Q: What surface does this antibody cover on its target, the bacterial molybdopterin synthase sulfur carrier subunit?

A: It covers several strands and their adjoining loops, where exposed hydrophobic side chains lie among acidic and basic ones. The structures and binding effects are all computed, so they may be mistaken.

Q: The target sequence is MPNKLKIQYFALLREQRGLDEETVETKAATAEQLYEELVQKHGFGLPTSSLKVAVNDDFADWNAPLNDGDNVVFIPPVAGG

The starting antibody is VH: QVQLVQSGAEVKKPGSSVKVSCKASGGLSSYDRISWVRQAPGQGLEWMGWILPDFGLPNYAQKFQGRVIITADESSNTAYMELNSLKSEDTAVYYCAKRPGSIRTAERPSRDTIEIIWGQGTMVTVSS VL: DIVLTQTPLSLPVSLGDQASISCRSSQSLLDFSGRTYLHWYLQKPGQSPKLLIYKVSNRASGVPDRFSGSGSGTDFTLKISRVEAEDLGVYFCSQDRFFSSATFGAGTKLELK

Predicted starting complex, target first:
């Protein structure tokens, strides 16, 4: 069953996506799966090893589960920025 | 137990710069969010920006973009805020604030609890 | 930017009074999951601000139960059931609904008549 997520893009990813934020429906179960889906759709160049991800105000491991209604933020590093 | 200790008061002339330090006695974690907030005399709180120390990438309020530089040195557990091209309107108490990070895992879901630790404030006076 | 409007800006009270402070947001602070990103701080004279209430109604550690927060969407209220001398100071509402920025209300000064 797909989740409805709000995604906030930060720094370089915001520039590459062209949006500050968006709502997506996805069957991705983890933050990593979500990011890989977004890379495929939008051509982001940064791997997960060079990013941090936050879910509902907390940083998360890339394998952390996503729930319907979660807010997801991708945070690129300065050196990658 | 955990404290943020800021550098001492400064008196500056217009056009100069100030750099305020904020040392976390309990350390800086890669997931801690450090924010800078100022308060002009008799006025409210104004957010200036924040940094994640691990990334070193700051995010600035639009009003301060181009004049503020926020940095962190994890080896000394110290964050810095530098404000350039000072004006008399920049006279204020400058606060650092730390939101200790937690990490969400497959085995530990997010908690909704919030904790904020504030520094004691640094008075910066800009006068000719 | 999200604007927070506090009323009143000054609230004179006698000790033991009930006090009520309003905060209105220019945009909803509610996310899809039902979380509302509205917080309250107290700044006592000569001190740094301290978190009082987070996410509308949750008391921070050590905050007495005479403090309560309520509201939804754009309209929020902080209540103090019986004002004590240690409650005097300036109350700020704050929002951080979007990760990249935060804003504060102008503050409400709770002071003795």
């Amino acid at each position: 069953m797909p989740n409805k997520l709000k995604i906030q893009y930060f720094a370089l990813l915001r520039e590459q996506r062209g949006l500050d934020e968006e709502t997506v429906e996805t069957k991705a179960a983890t933050a990593e799966q979500l990011y890989e889906e977004l890379v495929q759709k939008h051509g982001f160049g940064l791997p997960t090893s060079s990013l941090k991800v936050a879910v509902n105000d907390d940083f998360a491991d890339w394998n952390a589960p996503l729930n319907d209604g979660d807010n997801v933020v991708f945070i690129p590093p300065v050196a990658g920025g | 137990q955990v404290q943020l200790v800021q550098s001492g008061a400064e008196v500056k002339k217009p056009g100069s710069s100030v750099k305020v330090s904020c040392k976390a006695s309990g350390g800086l974690s890669s997931y801690d969010r450090i924010s800078w907030v100022r308060q002009a005399p008799g006025q409210g709180l104004e957010w200036m920006g924040w940094i994640l120390p691990d990334f070193g990438l700051p995010n600035y309020a639009q009003k301060f973009q181009g004049r503020v530089i926020i940095t962190a040195d994890e080896s000394s557990n110290t964050a810095y805020m530098e404000l350039n091209s000072l004006k008399s309107e920049d006279t204020a108490v400058y606060y650092c604030a730390k939101r200790p990070g937690s990490i969400r895992t497959a085995e530990r879901p997010s908690r909704d609890t919030i904790e904020i630790i504030w520094g004691q404030g640094t008075m910066v006076t800009v006068s000719s | 930017d999200i604007v927070l409007t506090q009323t009143p800006l000054s609230l004179p009270v006698s000790l033991g009074d009930q006090a009520s402070i309003s905060c209105r947001s220019s945009q909803s602070l509610l996310d899809f999951s039902g979380r509302t990103y509205l917080h309250w701080y107290l700044q006592k004279p000569g001190q740094s601000p301290k978190l009082l209430i987070y996410k509308v109604s949750n008391r921070a550690s050590g905050v007495p139960d005479r403090f309560s927060g309520s509201g939804s969407g754009t309209d929020f209220t902080l209540k103090i059931s019986r004002v004590e001398a240690e409650d005097l100071g300036v109350y700020f509402c704050s929002q951080d609904r979007f990760f990249s920025s935060a804003t504060f209300g102008a503050g409400t000064k709770l002071e003795l008549k």

How are residues identified?

A: Numbering runs sequentially along each chain. Antibody residues are marked heavy or light, and the rest are the target's. Each candidate is built on the best design so far, the baseline, and compared with it.

Q: What comes of heavy F to I at position 55 with light F to Y at position 32?

A: Heavy F55 rests on K52, I75 and P77, and light F32 on K4, L5, K6, T23 and G69. The pair is predicted to be neutral, so the baseline stays. Light Y32 hydrogen-bonds to T23, but both new residues cover less surface, perhaps offsetting that gain.

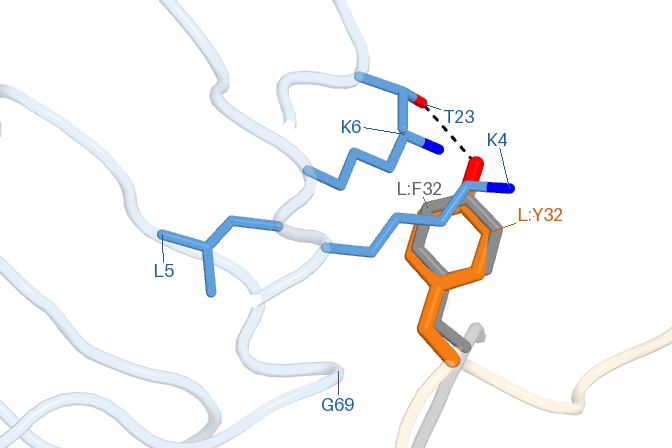
Light F to Y at position 32 near K6, T23 and G69, with the old side chain gray, the new one orange and target residues blue. Only one of the repeated predictions is pictured each time, with dashes for its possible hydrogen bonds; some don't hold up in repeat predictions, and the text doesn't count them.

Q: And heavy R to K at position 33 with heavy R to I at position 99?

A: Heavy R33 grazes D57, while heavy R99 forms a salt bridge with it. The modelled interface deteriorates. No reliable pose emerges, possibly because isoleucine cannot pair with that acid.

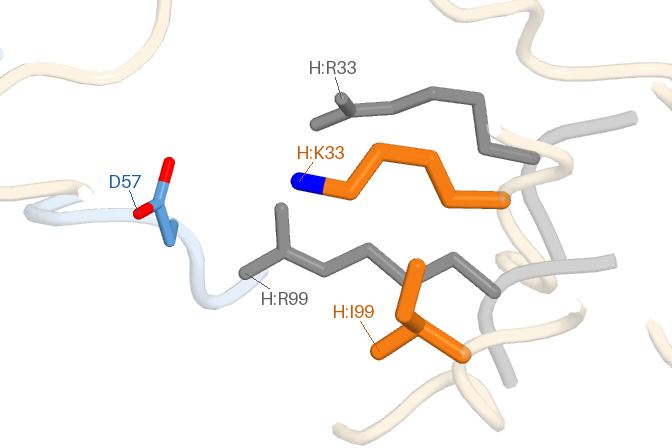
Heavy R to K at position 33 and R to I at position 99, with D57.

Q: What about heavy W to L at position 50 and heavy F to Y at position 55?

A: Heavy W50 lies against F10, and heavy F55 against K52, I75 and P77. This candidate scores level with the baseline and is set aside. Heavy L50 loses F10, while heavy Y55 hydrogen-bonds to the backbone of L51 and K52, which may compensate.

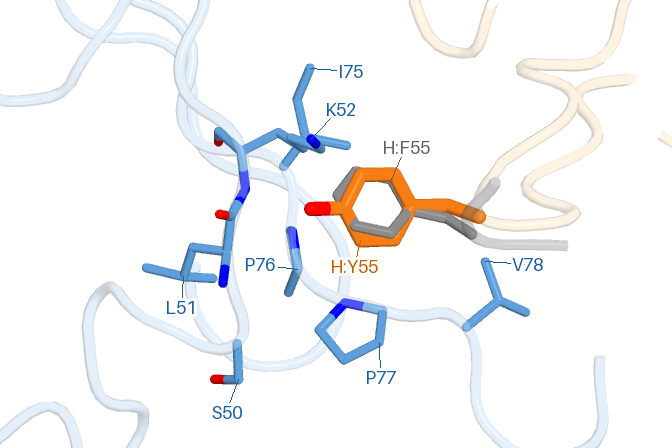
Heavy F to Y at position 55, near L51, K52 and P77.

Q: Suppose heavy S to P at position 30 accompanies heavy R to N at position 104?

A: Heavy S30 skims K52. Heavy R104 contacts V55, A60, A64 and P65, bridges to D70, and makes backbone hydrogen bonds with F59 and D61. The modelled interaction is essentially unchanged, and the baseline stands. Heavy N104 keeps those backbone bonds, suggesting they matter more than the salt bridge.

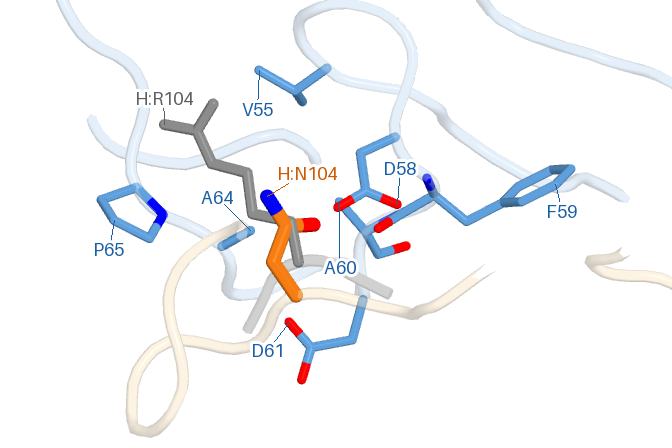
Heavy R to N at position 104, near F59, A60 and D61.

Q: How do heavy I to L at position 103 and heavy T to I at position 113 fare?

A: In the CDR-H3 loop, heavy I103 touches A60, and heavy T113 has no lasting contact. The modelled interface improves, making this the baseline. Heavy L103 reaches F59 as well as A60, and heavy S110 gains a hydrogen bond to D58. Leucine's shape may fit better, though heavy I113 could help indirectly.

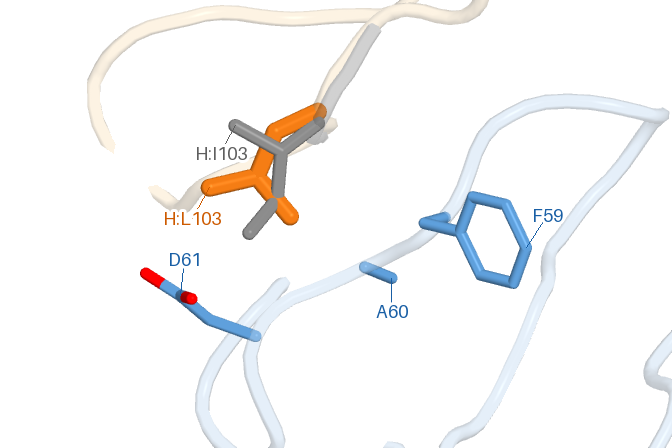
Heavy I to L at position 103, near F59 and A60.

Q: What of heavy G to L at position 56 with heavy L to K at position 103?

A: Heavy G56 brushes V78, and heavy L103 covers F59 and A60. The candidate is predicted to bind more weakly. Heavy K103 shifts to D61, and heavy S102 loses its bonds to D58 and F59. A charge probably suits this hydrophobic spot poorly.

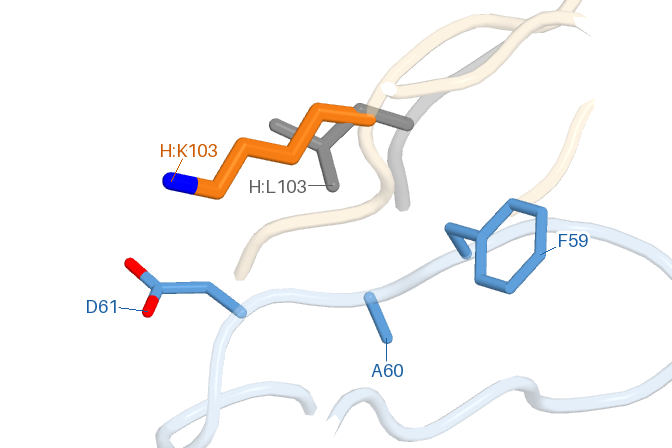
Heavy L to K at position 103, near F59, A60 and D61.

Q: And heavy S to A at position 102 with heavy D to G at position 112?

A: Heavy S102 hydrogen-bonds to D58 and the F59 backbone; heavy D112 has no stable partner. The changes are predicted to be neutral and are not kept. Heavy A102 loses both bonds, but a regained salt bridge from heavy D54 to K52 may balance that.

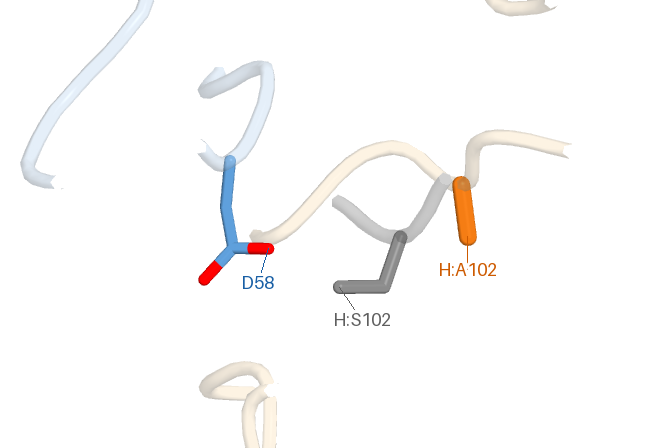
Heavy S to A at position 102, with D58.

Q: What follows from heavy R to K at position 99 and light F to L at position 32?

A: Heavy R99 pairs with D57, and light F32 lies across L5, K6, T23 and G69. The result scores alongside the baseline, which remains. Lysine keeps the salt bridge and leucine covers a similar patch, apparently preserving both roles.

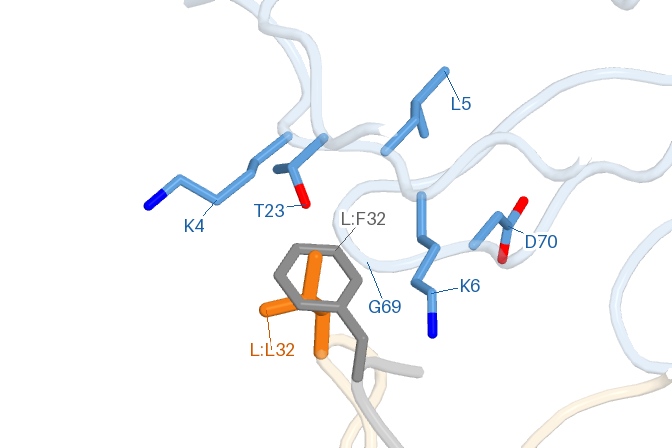
Light F to L at position 32, near L5, K6 and G69.

Q: How about heavy S to D at position 110 with light F to L at position 99?

A: Heavy S110 bonds to D58, and light F99 sits on F10, V73 and I75. The modelled interaction gets much weaker. The pose is uncertain; repulsion from D58 or reduced hydrophobic coverage could be responsible.

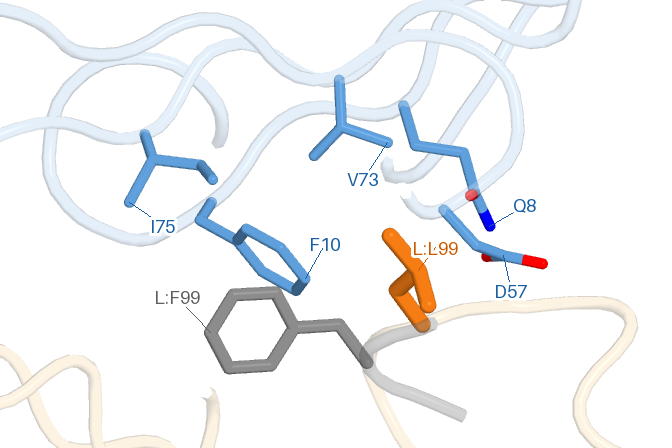
Light F to L at position 99, near F10, V73 and I75.

Q: And heavy S to D at position 110 with heavy L to K at position 57?

A: Heavy S110 has its D58 bond, while heavy L57 only just reaches I75 and V78. This scores far below the baseline, again without a dependable pose. The shared aspartate, placed beside an acid, is the likeliest cause, though it never appears alone.

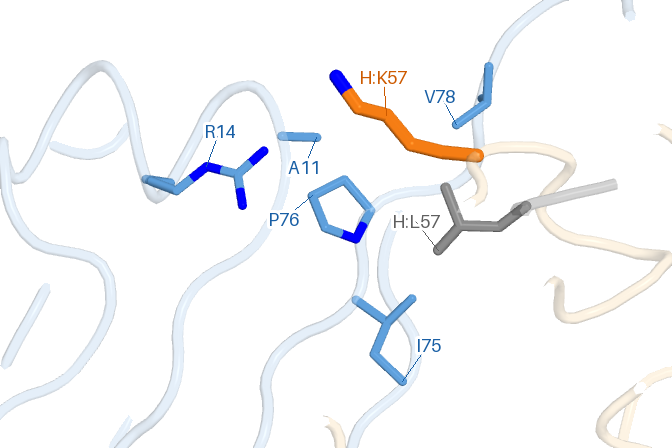
Heavy L to K at position 57, near I75 and V78.

Q: What happens with heavy F to L at position 55 and light F to V at position 32?

A: Heavy F55 now contacts K52, F59 and I75, and light F32 spans L5, K6, T23 and G69. The pair is predicted to be deleterious. Heavy L55 loses F59, and light V32 picks up K4 but misses L5 and G69. Valine may be too short for this patch.

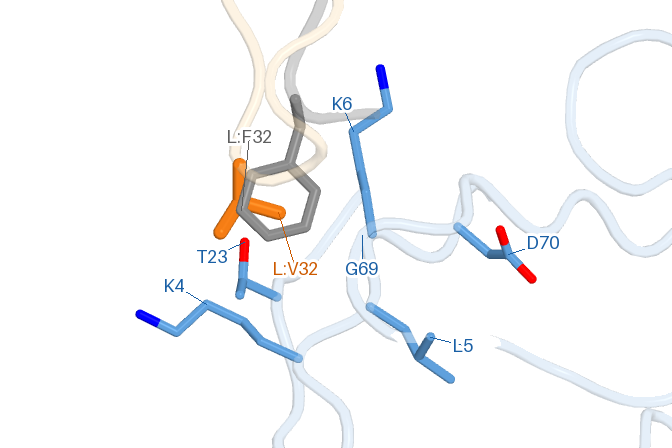
Light F to V at position 32, near K4, K6 and T23.

Q: What if heavy F to L at position 55 comes with light R to K at position 97?

A: Heavy F55 has those same contacts, and light R97 sits near the similarly charged K6. This candidate is predicted to bind more tightly and becomes the baseline. Light K97 no longer crowds K6, plausibly easing repulsion, and light D31 hydrogen-bonds to N71. Heavy L55 is evidently tolerated, which points to valine as the previous candidate's problem.

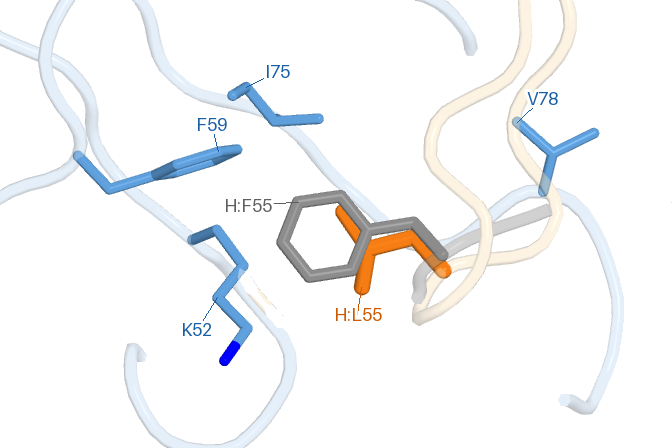
Heavy F to L at position 55, near K52, F59 and I75.

Q: Where do heavy Y to F at position 31 and heavy S to D at position 102 lead?

A: Heavy Y31 leans on F59, and heavy S102 bonds to D58 and F59. The modelled interface deteriorates sharply, leaving no trustworthy pose. Since alanine was tolerated at heavy 102, repulsion from D58 seems likelier than the missing serine hydroxyl, though the other change may contribute.

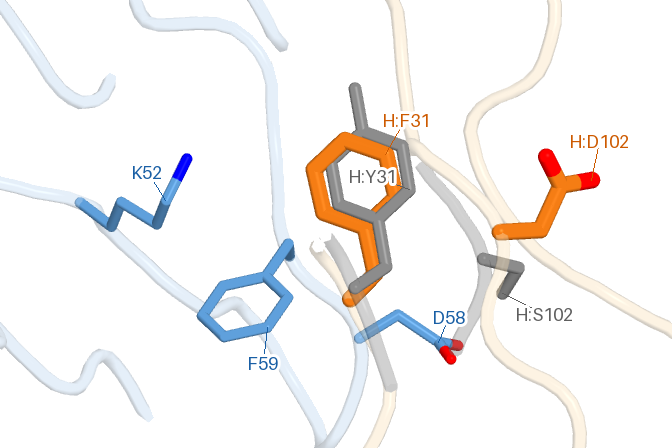
Heavy Y to F at position 31 and S to D at position 102, near D58 and F59.

Q: And heavy L to M at position 52 with light Y to R at position 37?

A: Heavy L52 touches F59, and light Y37 touches D57. The candidate is predicted to bind far more weakly. Yet heavy M52 adds I75 and light R37 forms a salt bridge with D57. Light F98 loses F59, but the contacts do not explain so large a drop.

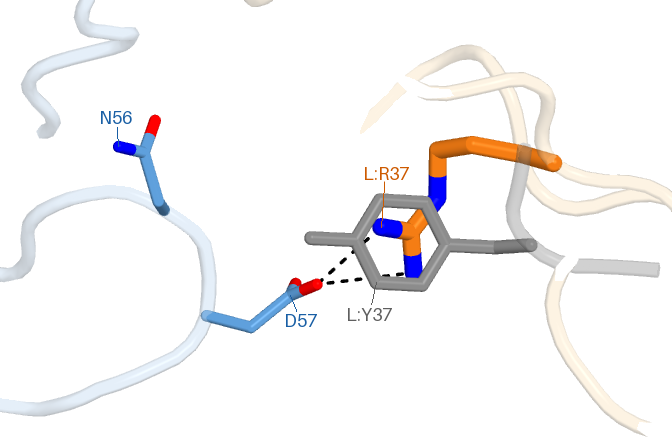
Light Y to R at position 37, near N56 and D57.

Q: What about heavy A to P at position 106 with light R to N at position 35?

A: Heavy A106 skirts D61, N63, A64 and P65, while light R35 rests on N56. The pair is predicted to be beneficial and enters the baseline. Heavy P106 settles against N63 and A64, light N35 has no consistent contact, and heavy L55 gains P77 and a backbone bond to V78. Proline may steady the loop, though either change could matter.

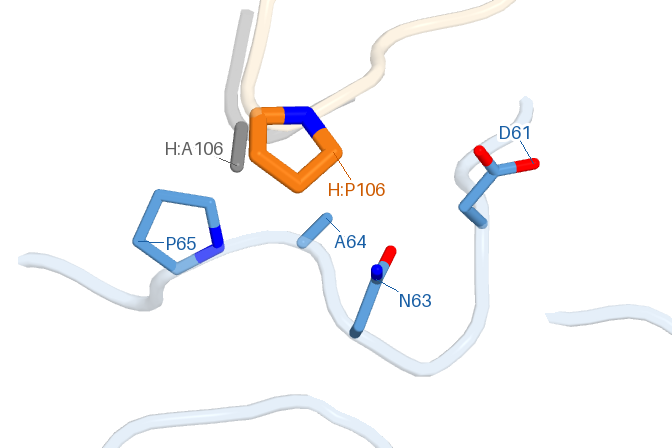
Heavy A to P at position 106, near N63 and A64.

Q: And heavy P to L at position 106 with light S to Y at position 33?

A: Heavy P106 sits on N63 and A64; light S33 lies at the fringe of N56, G69 and N71. The modelled interaction gets considerably weaker. Heavy L106 makes only glancing contact, and although light Y33 bonds to N67, the hydrogen bonds to D58 and N71 disappear. The added bulk may displace both loops.

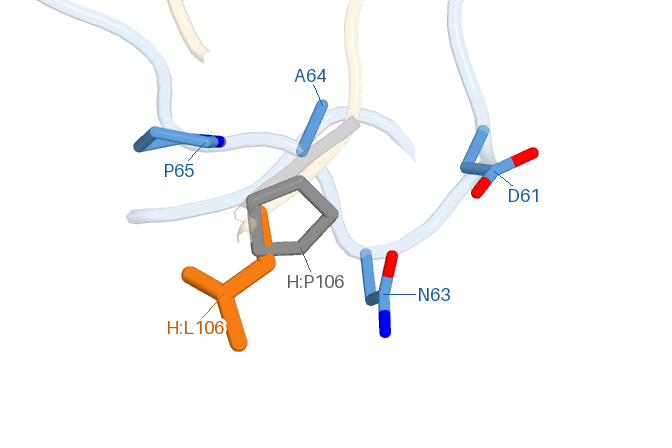
Heavy P to L at position 106, near N63, A64 and P65.

Q: Which design is best overall?

A: The one carrying heavy L55, L103, P106 and I113 with light N35 and K97. It scores far above the start, with a confidently modelled interface.

Its sequence is VH: QVQLVQSGAEVKKPGSSVKVSCKASGGLSSYDRISWVRQAPGQGLEWMGWILPDLGLPNYAQKFQGRVIITADESSNTAYMELNSLKSEDTAVYYCAKRPGSLRTPERPSRDIIEIIWGQGTMVTVSS VL: DIVLTQTPLSLPVSLGDQASISCRSSQSLLDFSGNTYLHWYLQKPGQSPKLLIYKVSNRASGVPDRFSGSGSGTDFTLKISRVEAEDLGVYFCSQDKFFSSATFGAGTKLELK

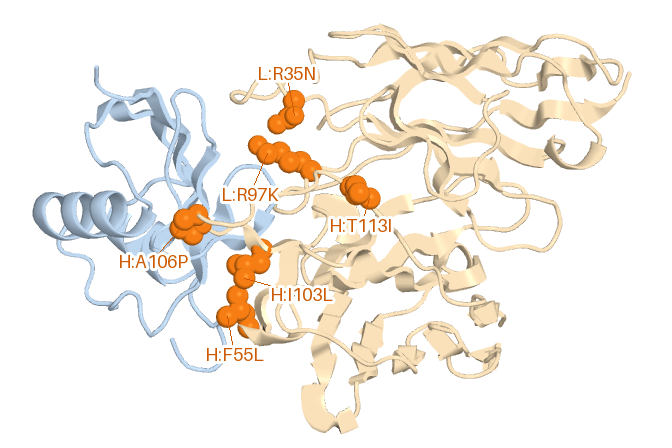
The final complex, with the target pale blue, the antibody pale orange and the changed side chains as orange spheres.

Q: What does this target want from a binder?

A: The predictions favor hydrophobic coverage of F10, F59, V73 and I75, chiefly by light F99, helped by heavy Y31, L52, L55 and L103. Light 32 suits an aromatic or leucine against the K6 patch. Heavy 102 and 104 supply backbone bonds to F59 and D61, proline suits heavy 106, and D57 pairs with arginine or lysine at heavy 99.

They argue against acids near D58, lysine at heavy 103, valine at light 32, and arginine at light 97 beside K6. Even a new salt bridge, as at light 37, is no guarantee of a predicted gain. Because the changes come in pairs, each single-position preference remains an inference.